# Varying a nanobody against a bacterial DUF4286 protein

The target is a bacterial DUF4286 domain-containing protein: MATVLFMVKASIPKEKEEAFNRWYDEVHVPMFLQFNGAVSARRYKAILGEDKYQYLAMYELKDEATFQKLMDSDHFKALKADYDAKFGSVSERARVAYVQVFP

The starting nanobody, numbered sequentially along its chain, is: QVQLQESGGGLVQPGGSLRLSCAASGFTFSEYFMYWVRQAPEKGLEWVSTILLDNDDTYYKDSVKGRFTVSRDNAKNTLYLQMNSLKPEDAAQYYCAKLKPIPRGGAIRPGDYLYRGQGTQVTVSS

Here is the predicted structure of the unmutated complex.
């Protein structure tokens, strides 16, 4: 079954970076992973290129139907609302998703 | 060694209330976010509530919002879940949970990152 990668890029000012990363790693990612059909998560920091987003959260979901359920879920709405309440004034996000085409 | 001990479960009628407790030891309780999760027979583990470091930062699954209240007493290393207006669909084994240390490298998967206790059973019957 083809999986889906859901990617959330985020900017954060340097002075907020430590608190943001702790909250993201210890609150946001674990909450995301409680969604039924979430397979795994990883976070990355940008190391090359001019990208206004220094951080990438990469979530794997088991299939495209599961991704559509996530997008329509109260769980995702709650995740977005929490992010906005904590960091919305200082952090911008960009979201993209890709379906597995190989293997 | 992390230890979590849930208590306060039982049998109630629909519309009834229960208060769950979770005694925590083996870590600095006040520095960790805490979780309530539940599991009904033949169902997967379901998130119920999260509480951050104090009682002002709480989160709830939509189906329990307004009925359940999570709280903590950091001086007593105890987590609570007040459950009001209980429904048959709330019947489950309830666990309090804490994150494990985040592994370096690799990917983080559901369920493998939580310490949880043995749970306490909540049964709702007419």
């Amino acid at each position: 079954m083809a999986t889906v990668l859901f990617m959330v890029k985020a900017s954060i000012p340097k002075e907020k970076e430590e608190a943001f990363n702790r909250w993201y790693d210890e609150v946001h990612v674990p909450m995301f992973l409680q969604f039924n059909g979430a397979v795994s998560a990883r976070r990355y920091k940008a190391i090359l290129g001019e990208d206004k987003y220094q951080y990438l959260a990469m979530y794997e979901l088991k299939d495209e139907a599961t991704f559509q359920k996530l997008m329509d879920s109260d769980h995702f709405k709650a995740l977005k609302a929490d992010y906005d309440a904590k960091f919305g004034s200082v952090s911008e996000r960009a979201r993209v998703a890709y379906v597995q085409v190989f293997p | 060694q992390v230890q979590l001990q849930e208590s306060g479960g039982g049998l109630v009628q629909p519309g009834g209330s229960l208060r769950l407790s979770c005694a925590a030891s083996g870590f600095t309780f006040s520095e960790y976010f805490m979780y309530w999760v539940r599991q009904a027979p033949e169902k997967g583990l379901e998130w119920v509530s999260t509480i951050l470091l104090d009682n002002d930062d709480t989160y709830y699954k939509d189906s329990v919002k307004g009925r359940f209240t999570v709280s903590r007493d950091n001086a007593k290393n105890t987590l609570y879940l007040q459950m009001n207006s209980l429904k048959p669909e709330d019947a489950a084994q309830y666990y309090c949970a804490k994150l494990k240390p985040i592994p370096r490298g690799g990917a983080i998967r559901p369920g493998d990152y939580l310490y949880r206790g043995q749970g306490t059973q909540v049964t709702v019957s007419s």

All structures and outcomes here are computed predictions, and none has been checked by experiment.

## CDR3 beside the target's strand

The first edit is Gly106Gln, at a glycine that only grazes the target's Arg42. After this edit, the binder is predicted to gain affinity over the starting design. Gln106 is just as loosely engaged, but the neighboring binder residue, Gly105, gains a backbone hydrogen bond to Arg42. Replacing a flexible glycine may steady the loop. This variant becomes the working design, the best so far, on which further edits are made.

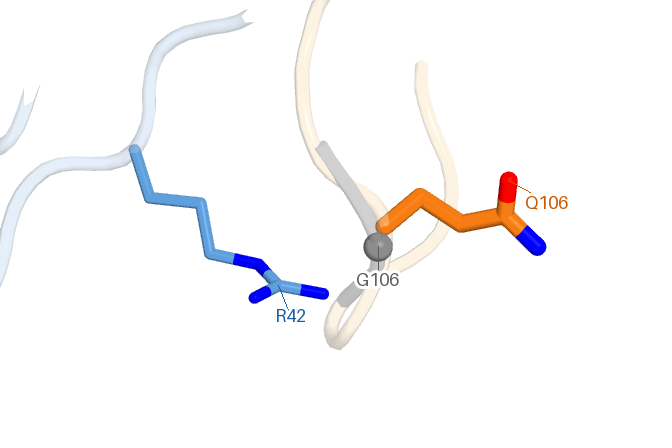
Gly106Gln beside target Arg42, with the old side chain in gray, the new one in orange and target residues in blue. Each close-up shows one of several predicted models, with close polar atoms joined by dashes; the text counts only contacts that most of the models share.

Ile108Met changes a residue that rests against target Leu33 and shares a backbone hydrogen bond with target Ala41. The prediction: a better binder. Met108 keeps both contacts and also reaches target Pro30, probably because its longer, unbranched side chain can follow this nonpolar surface. The edit is carried forward.

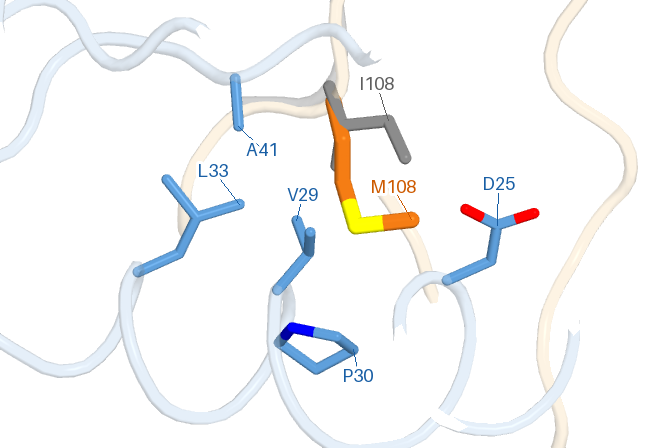
Ile108Met among target Asp25, Val29, Pro30, Leu33 and Ala41.

## The loops across the helices and strand edge

Tyr59His in CDR2 comes with Arg109Lys in CDR3. Tyr59 hydrogen-bonds to the target's Trp23 and lies against its Val27, Met31 and Asp82, while Arg109 touches target Ser40. Set against the working design, this variant's predicted affinity comes out behind. His59 keeps Val27 and hydrogen-bonds to Asp82 but loses Trp23 and Met31, and Lys109 only skims the surface. Either loss of contact could be responsible, and neither edit is kept.

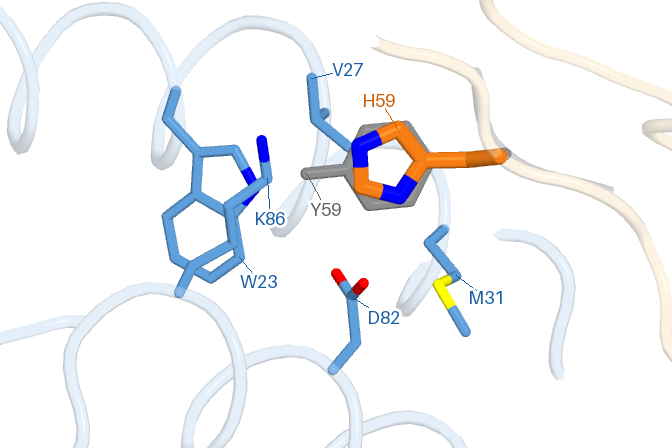
Tyr59His with target Trp23, Val27, Met31, Asp82 and Lys86.

Glu31Arg in CDR1 is paired with Pro110Gly in CDR3. Glu31 makes a backbone hydrogen bond to target Arg22, and Pro110 leans on target Leu33. The predicted direction for binding is downward, so the pair is dropped. Arg31 preserves the bond to Arg22, Gly110 trades Leu33 for a backbone bond with target Val39, and binder Tyr113 gains a bond to target Pro30. Glycine's flexibility, or a positive charge near Arg22, may outweigh these gains.

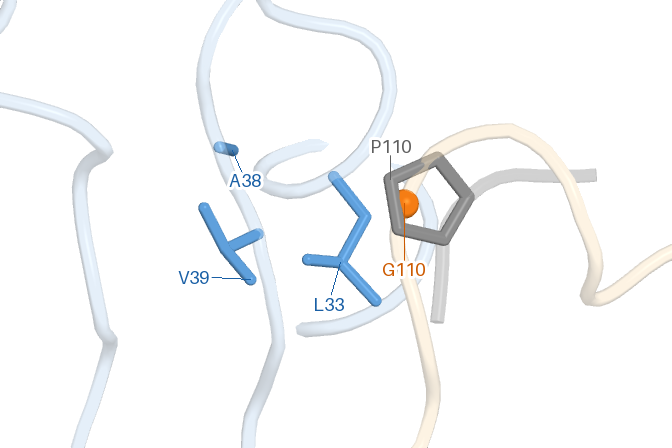
Pro110Gly beside target Leu33, Ala38 and Val39.

Leu52Glu and Pro110Ala replace a CDR2 leucine that touches target Val27 and the same proline on target Leu33. After these edits, the binder is expected to show a gain in affinity. Glu52 keeps Val27 and adds a salt bridge to target Lys86. Ala110 contacts both Leu33 and target Val39, and bonds to Val39's backbone, plausibly through the amide hydrogen that proline lacks. Elsewhere, binder Leu53 meets target Arg22 and binder Tyr113 bonds to target Pro30. The credit cannot be divided, and both edits join the working design.

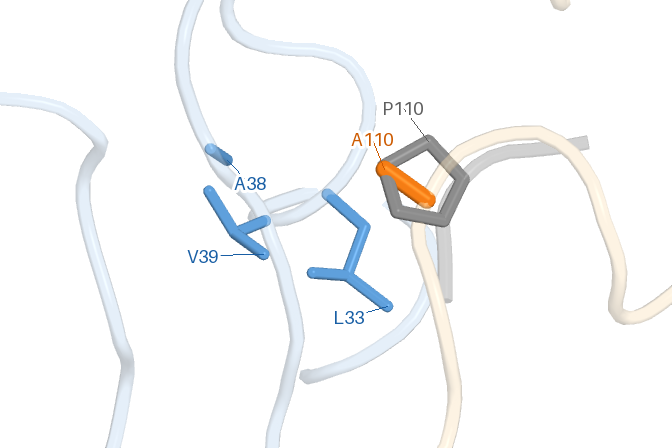
Pro110Ala beside target Leu33, Ala38 and Val39.

Tyr59Thr removes a ring that now hydrogen-bonds to the target's Trp23 and Lys86 and covers its Val27 and Met31. The prediction: essentially no change in binding. Thr59 makes only faint contact, so the tyrosine seems to contribute less than its contacts suggest. The working design retains Tyr59.

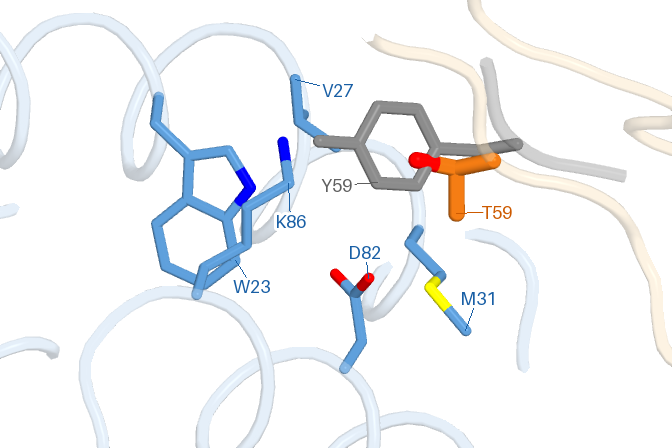
Tyr59Thr with target Trp23, Val27, Met31, Asp82 and Lys86.

## Around the target's Glu26 to Gln34

Tyr113Lys alters a CDR3 residue that lies across the target's Pro30 and Leu33, hydrogen-bonding to Pro30's backbone and to target Gln34. The variant's computed affinity falls behind that of the working design. Lys113 finds no stable contact, which suggests that a flexible, charged chain cannot replace the ring and its hydroxyl. Tyr113 stays.

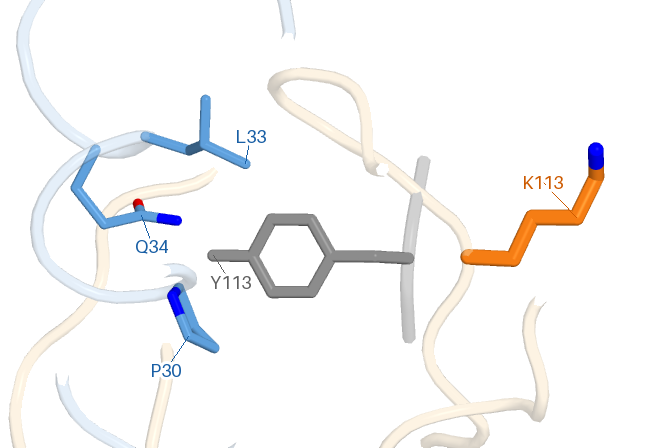
Tyr113Lys with target Pro30, Leu33 and Gln34.

Thr50Arg replaces a small CDR2 residue that just brushes target Glu26 and Val27. Predicted binding moves sharply downward, and the edit is dropped. Arg50 reaches Val27, but binder Glu52 loses contact there, binder Asp57 loses its salt bridge to target Lys86, and framework Trp47 loses a backbone hydrogen bond to target Gln34. The bulky cation probably disturbs its neighbors.

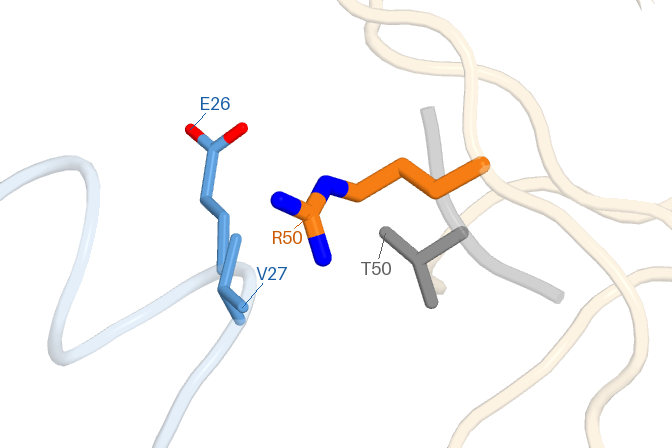
Thr50Arg beside target Glu26 and Val27.

Ala110Ile enlarges the residue that touches target Leu33 and Val39 and bonds to Val39's backbone. After this edit, the binder is predicted to lose affinity. Ile110 exchanges those contacts for one with target Gln34, and binder Tyr113 loses its bond to target Pro30. A branched side chain may hold the backbones too far apart, and alanine is kept.

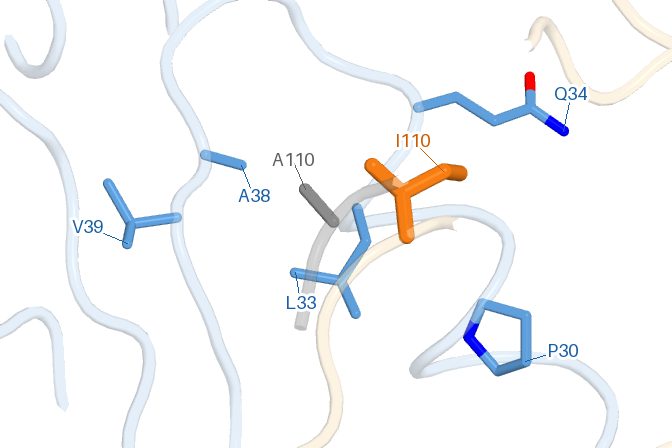
Ala110Ile among target Pro30, Leu33, Gln34, Ala38 and Val39.

Glu31Asp shortens the CDR1 residue whose backbone bonds to target Arg22. The modelled result: about the same binding. Asp31 preserves both the bond and the negative charge, so side-chain length seems to matter little between these acids. The working design is unchanged.

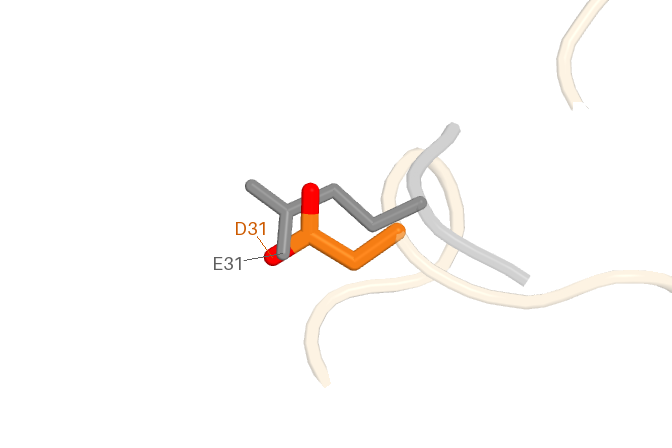
Glu31Asp, with no target residue close enough to be drawn.

Leu99Tyr changes a CDR3 residue that sits against target Glu26. Set against the working design, its predicted affinity comes out behind. Tyr99 still touches Glu26, but binder Met108 loses target Pro30, and binder Ala110 loses both its packing and its bond with target Val39. The larger ring may shift the rest of the loop, and it is not kept.

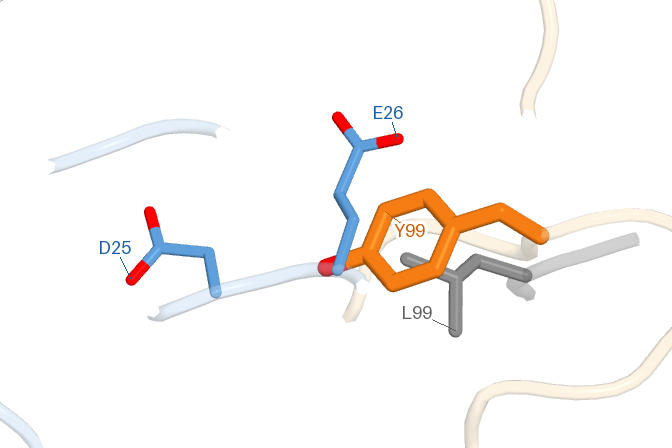
Leu99Tyr beside target Asp25 and Glu26.

Arg109Leu swaps a residue that now has only glancing contact with target Leu33, Val39 and Ser40. Predicted binding moves in neither direction. Leu109 is similarly detached, and although binder Met108 loses target Pro30, the charge at position 109 appears dispensable. The working design keeps arginine.

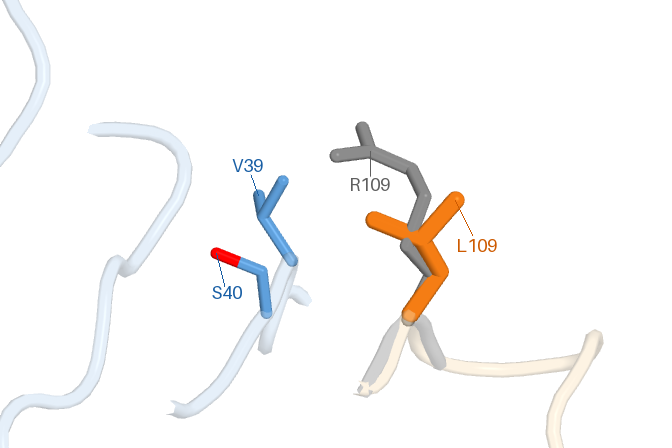
Arg109Leu beside target Val39 and Ser40.

## Polar contacts of CDR2 and CDR3

Glu52His replaces the acid that touches target Val27 and pairs with target Lys86. After this edit, the binder is expected to show a large loss in affinity. His52 keeps Val27 but has no salt bridge. This single edit suggests that the negative charge matters, and Glu52 stays.

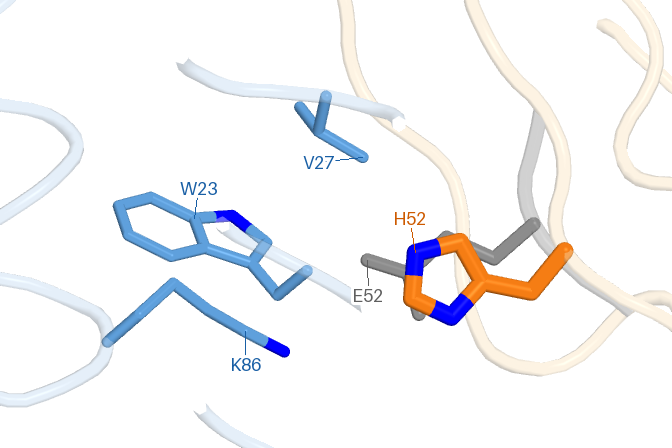
Glu52His with target Trp23, Val27 and Lys86.

Tyr113Gly removes the side chain that engages target Pro30, Leu33 and Gln34. The prediction: a worse binder. Gly113 makes no lasting contact and is not kept. Since glycine adds no charge, the missing tyrosine contacts could explain the lysine result too.

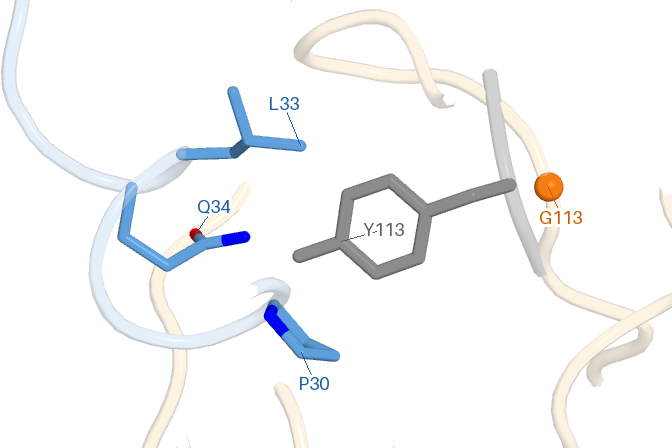
Tyr113Gly with target Pro30, Leu33 and Gln34.

Tyr113Val puts a compact hydrophobic residue in place of that same ring on target Pro30, Leu33 and Gln34. Its computed affinity comes out far behind the working design's, and tyrosine again stays. Val113 has no steady contact, so hydrophobicity alone appears insufficient. Framework Trp47 also loses its bond to Gln34, which may contribute to the larger drop.

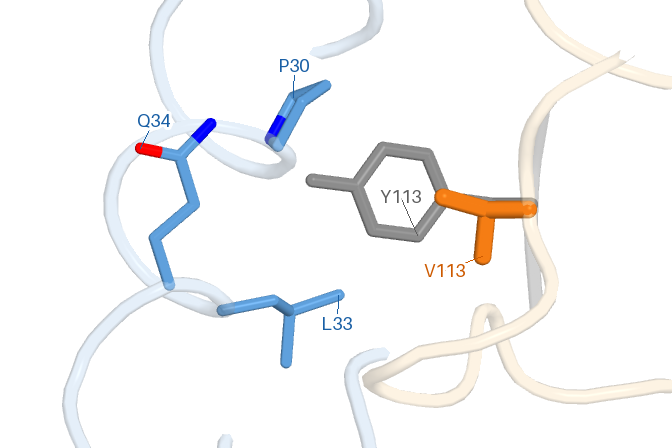
Tyr113Val with target Pro30, Leu33 and Gln34.

## Near the target's Arg22 and Arg42

Leu53Gln comes with Gln106Tyr. Leu53 rests on target Arg22, while Gln106 grazes target Arg42. The predicted direction for binding is downward, and neither edit is kept. Gln53 exchanges packing for a hydrogen bond to Arg22, Tyr106 remains loosely engaged, and binder Glu52 loses target Val27. An exposed hydrogen bond may not repay the lost packing, though either edit could be responsible.

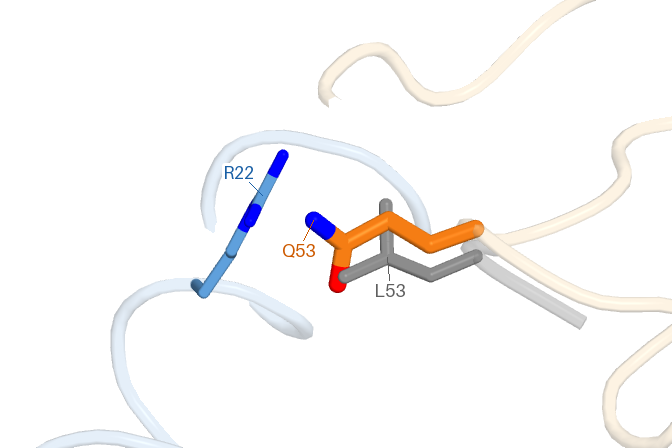
Leu53Gln beside target Arg22.

Gly105Tyr adds a ring where the binder's backbone bonds to target Arg42. After this edit, the binder is predicted to lose affinity, so glycine stays. Tyr105 keeps the bond, and the contacts do not explain the loss. The loop may favor a backbone shape that glycine adopts more easily.

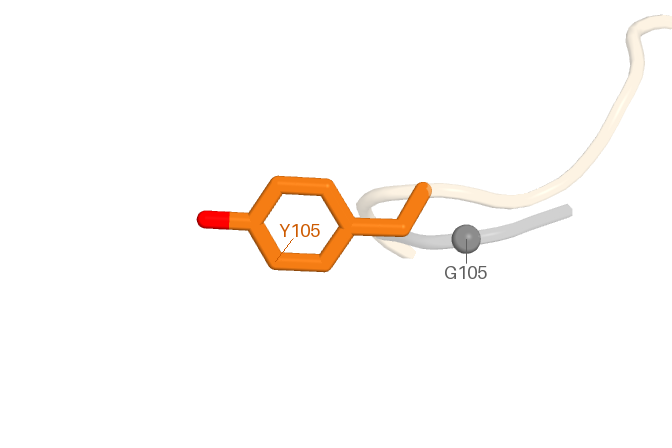
Gly105Tyr, with no target residue close enough to be drawn.

Leu53Asp and Leu99Pro replace the leucines that lie against target Arg22 and Glu26, respectively. The prediction: a much worse binder. Asp53 forms a salt bridge with Arg22, but Pro99 has no stable contact and binder Glu52 again loses target Val27. Proline may distort CDR3, or another acid may strain the already acidic CDR2. The effects cannot be separated, and both edits are dropped.

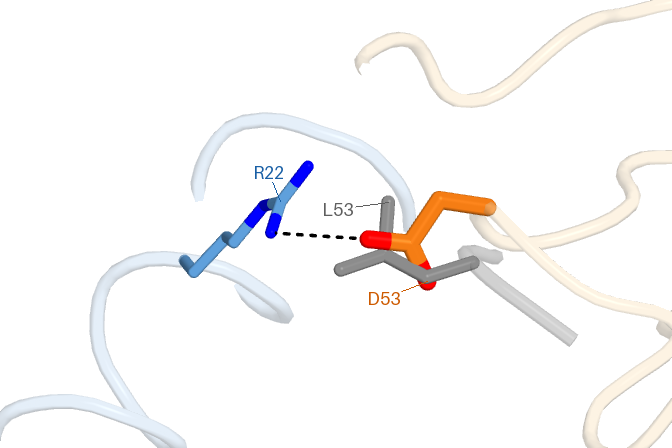
Leu53Asp beside target Arg22.

## The whole interface

The best design combines Leu52Glu, Gly106Gln, Ile108Met and Pro110Ala. It is predicted to bind far better than the starting design, and its interface is modelled with confidence.

Its sequence is: QVQLQESGGGLVQPGGSLRLSCAASGFTFSEYFMYWVRQAPEKGLEWVSTIELDNDDTYYKDSVKGRFTVSRDNAKNTLYLQMNSLKPEDAAQYYCAKLKPIPRGQAMRAGDYLYRGQGTQVTVSS

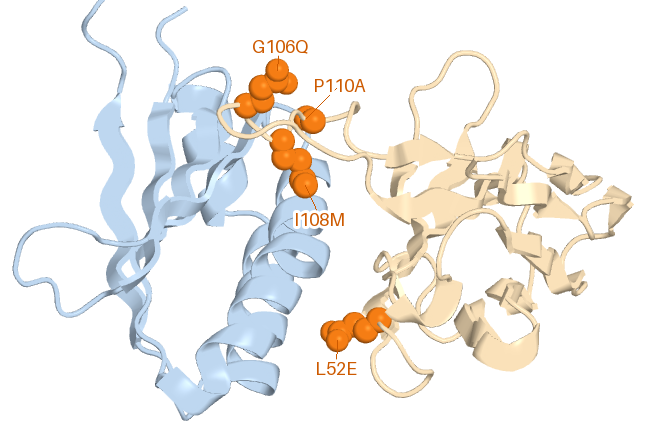
The final complex, with the target in pale blue, the binder in pale orange and side chains that differ from the start as orange spheres.

The predictions favor a binder that meets target Lys86 with acids at positions 52 and 57 and covers target Pro30 and Leu33 with tyrosine at 113 and methionine at 108. They also favor backbone hydrogen bonds from CDR3 to the target's Val39, Ala41 and Arg42, apparently supported by a small alanine at 110, glycine at 105 and glutamine at 106. Leucine is preferred at binder position 99, and perhaps at 53, which is only edited in pairs. The binder's Phe33, Tyr35 and Trp47 also contact the target but, like Asp57, are never varied.

The binder appears to tolerate aspartate at 31, threonine at 59 and leucine at 109. The predictions argue against arginine at 50, more bulk at 99, 105 or 110, and removing either Glu52's charge or Tyr113's ring. A new hydrogen bond or salt bridge does not guarantee better predicted binding, especially when neighboring contacts are lost.